The target is 8-oxo-dGTP diphosphatase from Flavobacteriaceae, and the binder is a 75-residue minibinder.

Target sequence: MINVVCGIIYKGDRIFIARRKAGKSMAGKWEFPGGKVERGESEEMALKRELLEELGMLVTVKNKLGSNVHAYKDFKINLVAYKCDFVNASFKLTDHDRFEWVTPKELLNYDLTAADIPLVELFV

Starting binder, the first baseline: SEEEEIRDRLKLVDLATELYALLMARARNKEDIARITKAFTEKHREIVSRRPKIYEKYLRAVVEMVERAIEERNQ

A model of the two together, with the target as the first chain:
Amino acid sequence: MINVVCGIIYKGDRIFIARRKAGKSMAGKWEFPGGKVERGESEEMALKRELLEELGMLVTVKNKLGSNVHAYKDFKINLVAYKCDFVNASFKLTDHDRFEWVTPKELLNYDLTAADIPLVELFV
Amino acid sequence: SEEEEIRDRLKLVDLATELYALLMARARNKEDIARITKAFTEKHREIVSRRPKIYEKYLRAVVEMVERAIEERNQ
């Protein structure tokens, strides 16, 4: 099982979501950004590193909201969500081609990845 | 080792966070950004020299964020 962390990133009452770019698994699907927790790092530090690397983004990591185990064909992930406050970003995207700041109600209008859908219940 | 690389990356993330805060508190223009960034980079040369490409990537993001914020403040 692979440990993955993501950020529920607030700017005011809006939450950040990003669309996976062409050529990637789940291309065109929307997600809460994050990544794999590597050996030797905490969940919070992994999240900060991934957001800086993928989006050029700085956040304040707040509390853990919860997690969900999601099964793929050949492996499972434990997807852990953290509440974050947005600080700033260059938005130099490496793995995404779009992003939006959306209200919780608007999240239902986006084609979220299957792994991320259960996380919505943790903060609506 | 992989574990050593992760530790270096985490130190650089902390440096990027610190540099962002320092620049936002002290820099008033692009000249200040360059001067403060140069001094900050020299102060931390040991870890910077271990992963210079990663530091450059993080530094570029920080500087861009600060430059934009200062330009918006000055309008």

All structures and all effects on binding described here come from computer predictions; none has been measured.

## Tyr58 and Ala61

Is a double mutant with methionine in place of Tyr58 and phenylalanine in place of Ala61 harmful or helpful to the complex with the target? Both residues sit on the binder's third helix. In the baseline, Tyr58 packs against Leu52 and Glu53 of the target and hydrogen-bonds to Glu53. Ala61 only grazes the target's Leu52, Gly56 and Ser90.

Harmful, and by a large margin, according to the prediction. Met58 settles on nothing in the target, while Phe61 packs against Leu52, Gly56, Ser90 and Lys92. The binder's Lys57 also loses its hydrogen bond to the backbone of target Glu53. Methionine cannot replace tyrosine's polar hydroxyl, which may be part of the problem, but this pair alone cannot divide the blame. The baseline stays as it is.

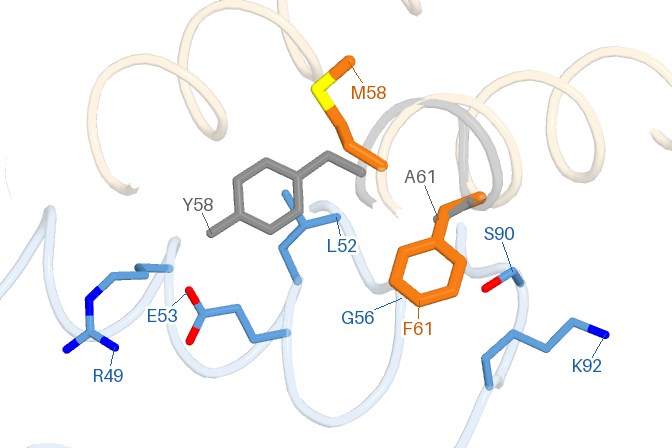
Tyr58 to methionine and Ala61 to phenylalanine, with the old side chains in gray, the new ones in orange and target residues including Leu52, Glu53 and Ser90 in blue. Dashes in these pictures mark polar contacts in a single prediction; the discussion ignores those that don't recur across predictions.

## Met65 to tyrosine

Would tyrosine in place of Met65 be considered an affinity-maturing change? Met65, on the third helix, lies against Leu58, Asn88, Ala89 and Ser90 of the target.

No, it is predicted to erode affinity severely. The model cannot place Tyr65 with any confidence, so no new contacts can be read from it. A plausible reason is that a rigid ring fits poorly where a slim, flexible methionine sat. The baseline is unchanged.

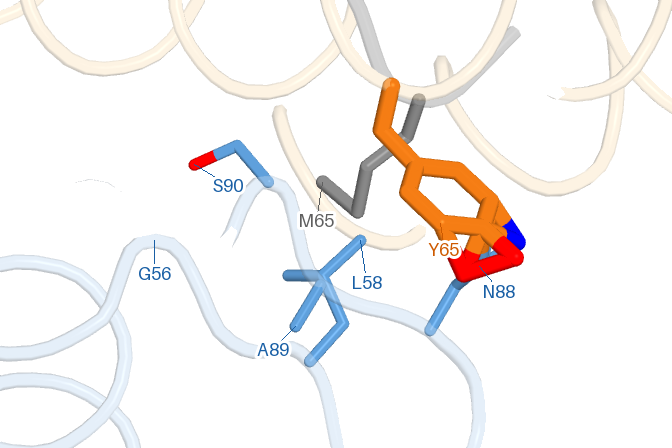
Met65 to tyrosine, shown with target residues Leu58, Asn88, Ala89 and Ser90.

## Glu3 and Val13

Are arginine in place of Glu3 and aspartate in place of Val13 tolerated together without loss of affinity? Both positions are on the first helix. Glu3 lightly brushes the target's Arg39 and Gly40, whereas Val13 packs against Lys48, Arg49 and Leu52.

No, a heavy loss of affinity is predicted. Neither new side chain gets a reliable position. Arginine brings positive charge towards the target's Arg39, and aspartate gives up a greasy surface; either could hurt, and the mutant does not separate them. The baseline carries on without these changes.

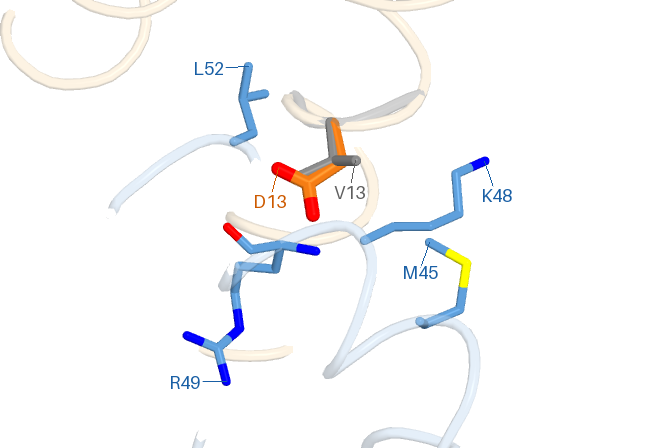
Val13 to aspartate, laid onto the earlier design's pose, with target residues Met45, Lys48, Arg49 and Leu52.

## Leu10 to phenylalanine

Is phenylalanine in place of Leu10 harmful or helpful to the complex with the target? Leu10 is on the first helix and packs against Glu41, Met45 and Arg49 of the target.

Harmful: the mutant is predicted to be far weaker. Phe10 keeps its hold on Met45 but loses Glu41 and Arg49, and the binder's Lys57 again drops its bond to the backbone of Glu53. The bulkier ring probably does not fit among all three neighbors. The baseline keeps Leu10.

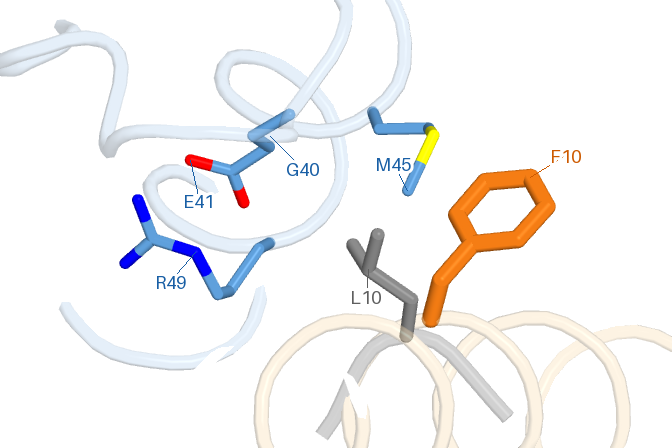
Leu10 to phenylalanine, shown with target residues Glu41, Met45 and Arg49.

## Met65 to valine

Would valine in place of Met65 be considered an affinity-maturing change? The starting point is the same methionine, lying against the target's Leu58, Asn88, Ala89 and Ser90, but the newcomer is now smaller rather than larger.

No, affinity is again expected to fall steeply. Val65 has no dependable placement in the model. Valine is still greasy, so hydrophobicity alone does not seem to be enough; its shorter side chain may simply reach less of the surface. Met65 stays in the baseline.

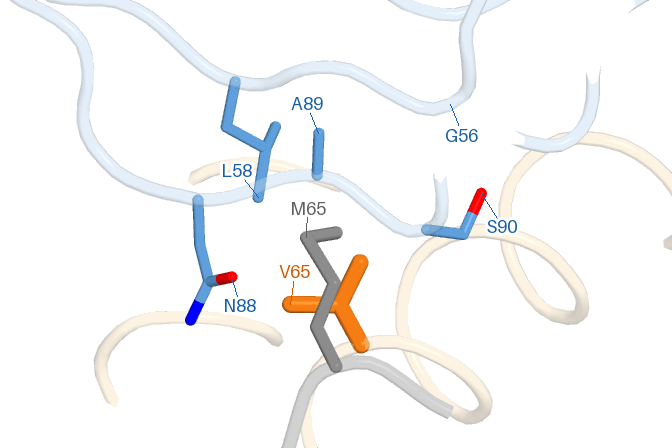
Met65 to valine, shown with target residues Leu58, Asn88, Ala89 and Ser90.

## Arg9 to tyrosine

Is tyrosine in place of Arg9 tolerated without loss of affinity? Arg9, on the first helix, packs against the target's Arg49 and forms a salt bridge with its Glu53.

No, the predicted loss is large. Tyr9 is not confidently positioned. Tyrosine is uncharged and cannot form a salt bridge with Glu53, which likely accounts for at least some of the damage. The baseline retains Arg9.

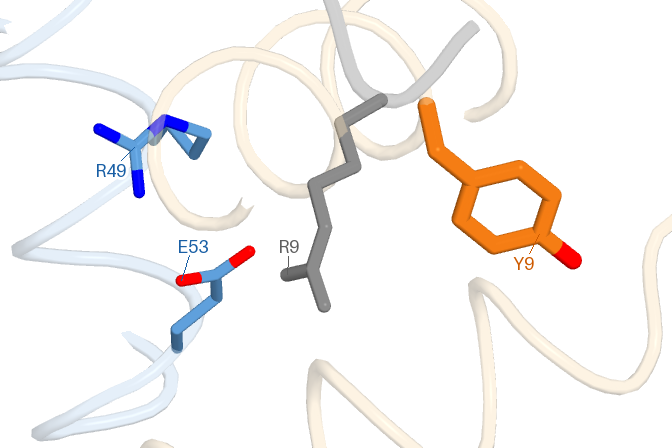
Arg9 to tyrosine, laid onto the earlier design's pose, with target residues Arg49 and Glu53.

## Val13 and Lys57

Is a double mutant with tryptophan in place of Val13 and tyrosine in place of Lys57 harmful or helpful to the complex with the target? Val13 packs against the target's Lys48, Arg49 and Leu52. Lys57, on the third helix, rests against Glu53 and hydrogen-bonds to its backbone.

Harmful, with a steep predicted drop. The model is unsure where either new side chain goes. Tryptophan may be too large for valine's place, and tyrosine removes a positive charge beside Glu53, but the two effects cannot be told apart. The baseline does not move.

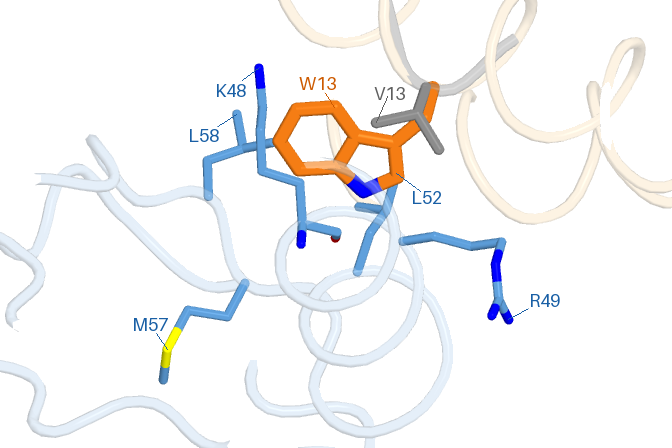
Val13 to tryptophan, laid onto the earlier design's pose, with target residues including Lys48, Arg49 and Leu52.

## Tyr58 to arginine

Would arginine in place of Tyr58 be considered an affinity-maturing change? Tyr58 packs against the target's Leu52 and hydrogen-bonds to Glu53, an acidic residue that an arginine might be expected to pair with.

No, affinity is predicted to erode badly. Arg58 finds no trustworthy position, so the hoped-for pairing does not appear. The loss of tyrosine's aromatic ring is a likely reason, since neither arginine nor the methionine tried earlier supplies one. Tyr58 remains in the baseline.

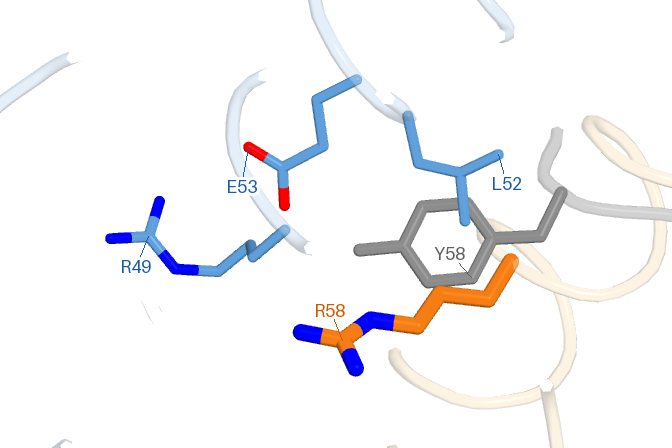
Tyr58 to arginine, shown with target residues Arg49, Leu52 and Glu53.

## Ala61 to valine

Is valine in place of Ala61 tolerated without loss of affinity? Ala61 makes only slight contact with the target's Leu52, Gly56 and Ser90, and valine is just a little larger.

No, a large loss is predicted. Val61 packs against Gly56, yet the binder's Lys57 loses its hydrogen bond to the backbone of Glu53. Space here seems tight, so that even modest extra bulk may disturb the fit. The baseline keeps its alanine.

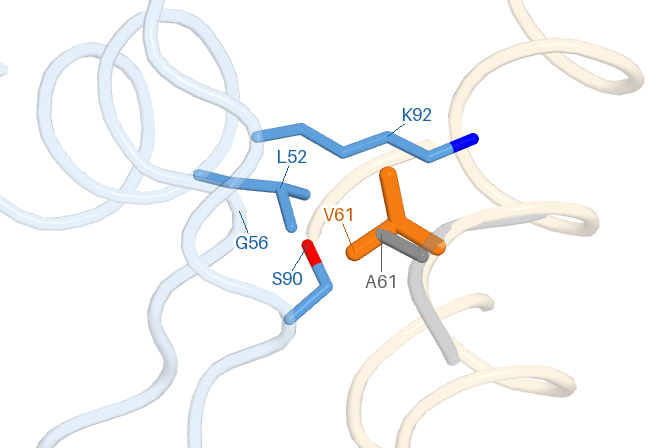
Ala61 to valine, shown with target residues Leu52, Gly56, Ser90 and Lys92.

## Arg35 to glutamate

Is glutamate in place of Arg35 harmful or helpful to the complex with the target? Arg35 is on the second helix and has no lasting contact with the target.

Neither; the prediction is roughly neutral. Glu35 touches nothing on the target either, so even a reversal of charge has little to act on. The change is not carried forward.

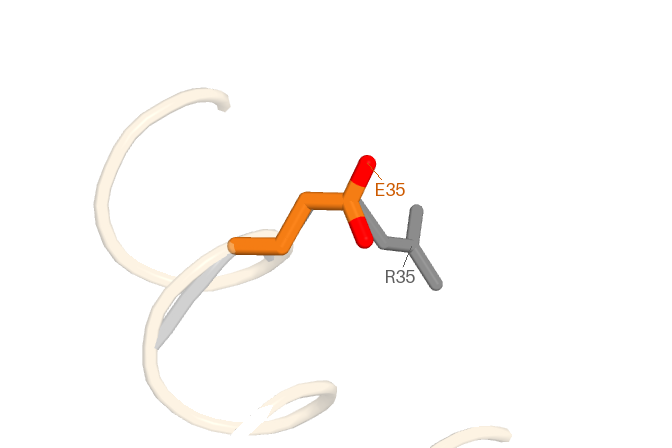
Arg35 to glutamate, with no target residue close enough to be drawn.

## Glu18 to lysine

Would lysine in place of Glu18 be considered an affinity-maturing change? Glu18 is on the first helix and, like Arg35, makes no steady contact with the target. This is another charge reversal.

No, affinity is predicted to drop sharply. Lys18 cannot be placed with confidence, and the contacts do not explain why the loss is so large. A residue without contacts is evidently not always free to change. The baseline still has Glu18.

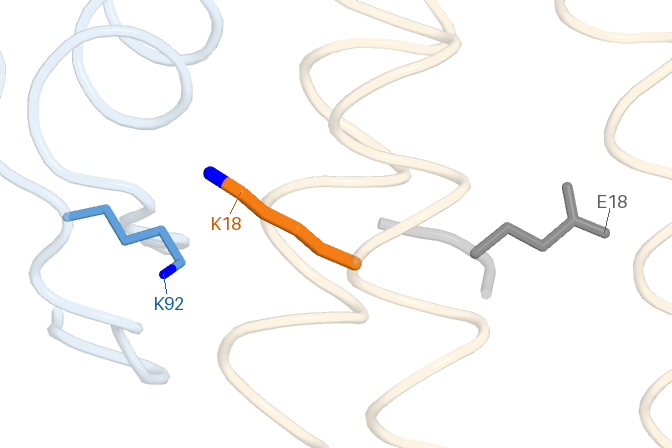
Glu18 to lysine, laid onto the earlier design's pose, with target residue Lys92.

## Met65 to tryptophan

Is tryptophan in place of Met65 tolerated without loss of affinity? The methionine still covers the target's Leu58, Asn88, Ala89 and Ser90, and tryptophan offers a much broader greasy surface.

No, affinity is predicted to suffer greatly. Trp65 has no clear position in the model. Its size and stiffness probably count against it, as they may for tyrosine. The baseline holds on to Met65.

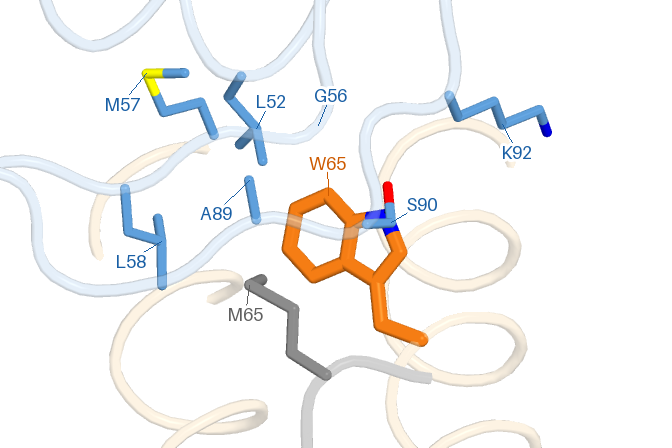
Met65 to tryptophan, shown with target residues including Leu58, Ala89, Ser90 and Lys92.

## Thr17 to glutamate

Is glutamate in place of Thr17 harmful or helpful to the complex with the target? Thr17, on the first helix, has only fleeting contact with the target's Lys48 and Leu58.

Helpful: the mutant is predicted to bind better. Glu17 packs against Lys48 and forms a salt bridge with it. Opposite charges meeting where there was little contact before is the likely reason. The baseline now carries Glu17.

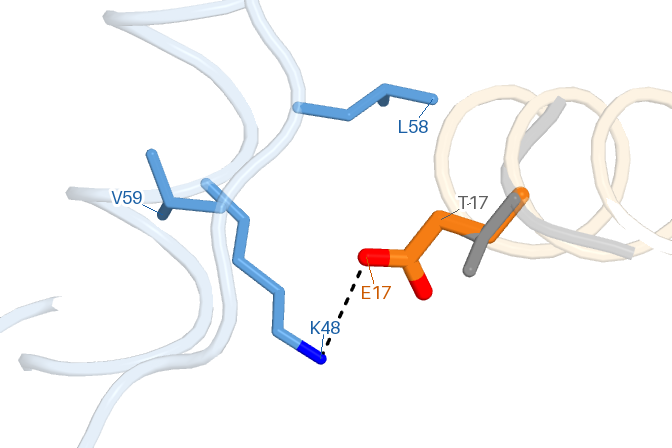
Thr17 to glutamate, shown with target residues Lys48, Leu58 and Val59.

## Ile6 to arginine

Would arginine in place of Ile6 be considered an affinity-maturing change? Ile6, near the start of the first helix, packs against Glu38 and Glu41 of the target, two acidic residues.

No, affinity is predicted to erode, though less drastically than in the severe cases above. Arg6 hydrogen-bonds to the backbone of the target's Arg39, and the binder's Val13 gains contact with Met45. No salt bridge to either glutamate appears, and the new bond probably does not repay the lost packing. The baseline keeps Ile6 along with Glu17.

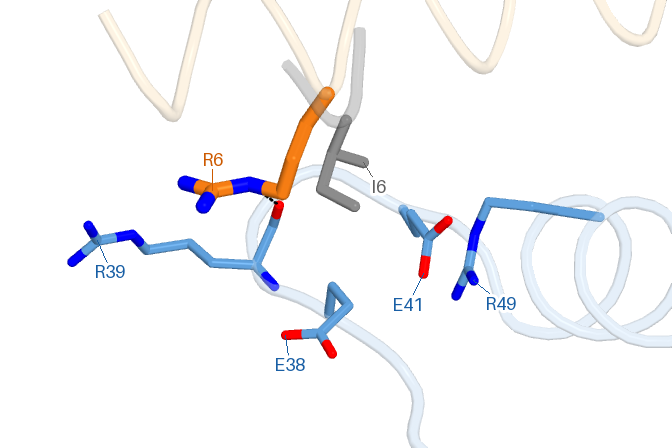
Ile6 to arginine, shown with target residues Glu38, Arg39, Glu41 and Arg49.

## Leu10 and Asp14

Are asparagine in place of Leu10 and valine in place of Asp14 tolerated together without loss of affinity? Leu10 packs against the target's Glu41, Met45 and Arg49. Asp14, one turn further along the first helix, barely meets Met45.

Yes, and affinity is even predicted to improve. Asn10 hydrogen-bonds to Glu41 and still packs against Met45, while Val14 and the unchanged Val13 both now pack against Met45 as well. A polar partner for Glu41 and more greasy cover for Met45 fit the result, but the pair was tested only together. Both changes join Glu17 in the baseline.

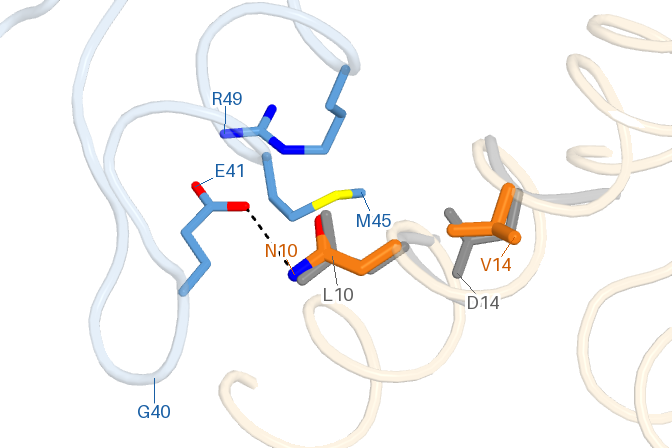
Leu10 to asparagine and Asp14 to valine, shown with target residues Gly40, Glu41, Met45 and Arg49.

## Glu64 to alanine

Is alanine in place of Glu64 harmful or helpful to the complex with the target? In the current baseline Glu64, on the third helix, packs against the target's Ser90.

Neither; affinity is predicted to stay about level. Ala64 keeps only a faint touch on Ser90, which suggests that the glutamate's contact contributes little. The baseline keeps Glu64.

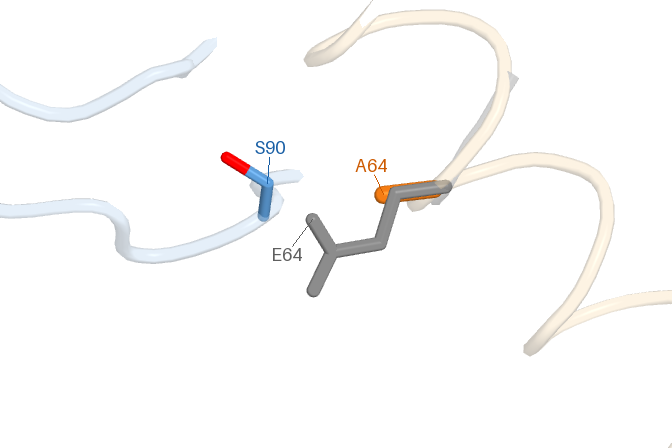
Glu64 to alanine, shown with target residue Ser90.

## What this target wants from a binder

The best design overall is the starting binder with three changes: asparagine at 10, valine at 14 and glutamate at 17. It is predicted to bind better than the start.

Final binder: SEEEEIRDRNKLVVLAEELYALLMARARNKEDIARITKAFTEKHREIVSRRPKIYEKYLRAVVEMVERAIEERNQ

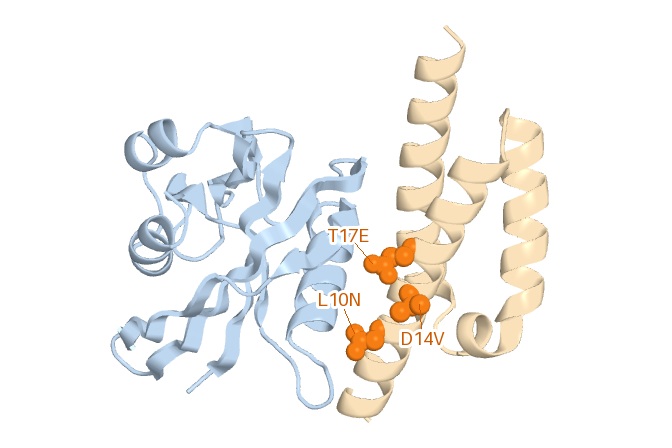
The whole final complex, with the target in pale blue, the binder in pale orange and the side chains that differ from the start as orange spheres.

The predictions favor a first helix that matches the target's mix of charge and grease. Position 17 suits an acidic side chain that can pair with the target's Lys48, and position 9 suits arginine, which pairs with Glu53. Position 6 does better with greasy isoleucine than with arginine, even beside two glutamates. Around Met45, asparagine at 10 and valine at 14 work as a pair, with their separate shares unknown; phenylalanine at 10 is best avoided. Valine at 13 looks worth keeping, although both of its replacements were tested alongside other changes.

On the third helix, the predictions favor tyrosine at 58, methionine at 65 and a small alanine at 61. Rings and a shorter side chain all fail at 65, and added bulk does poorly at 61, though phenylalanine there was tried only in a pair. Positions 35 and 64 appear tolerant of the single change tried at each. Position 18 does not, for reasons the contacts leave open.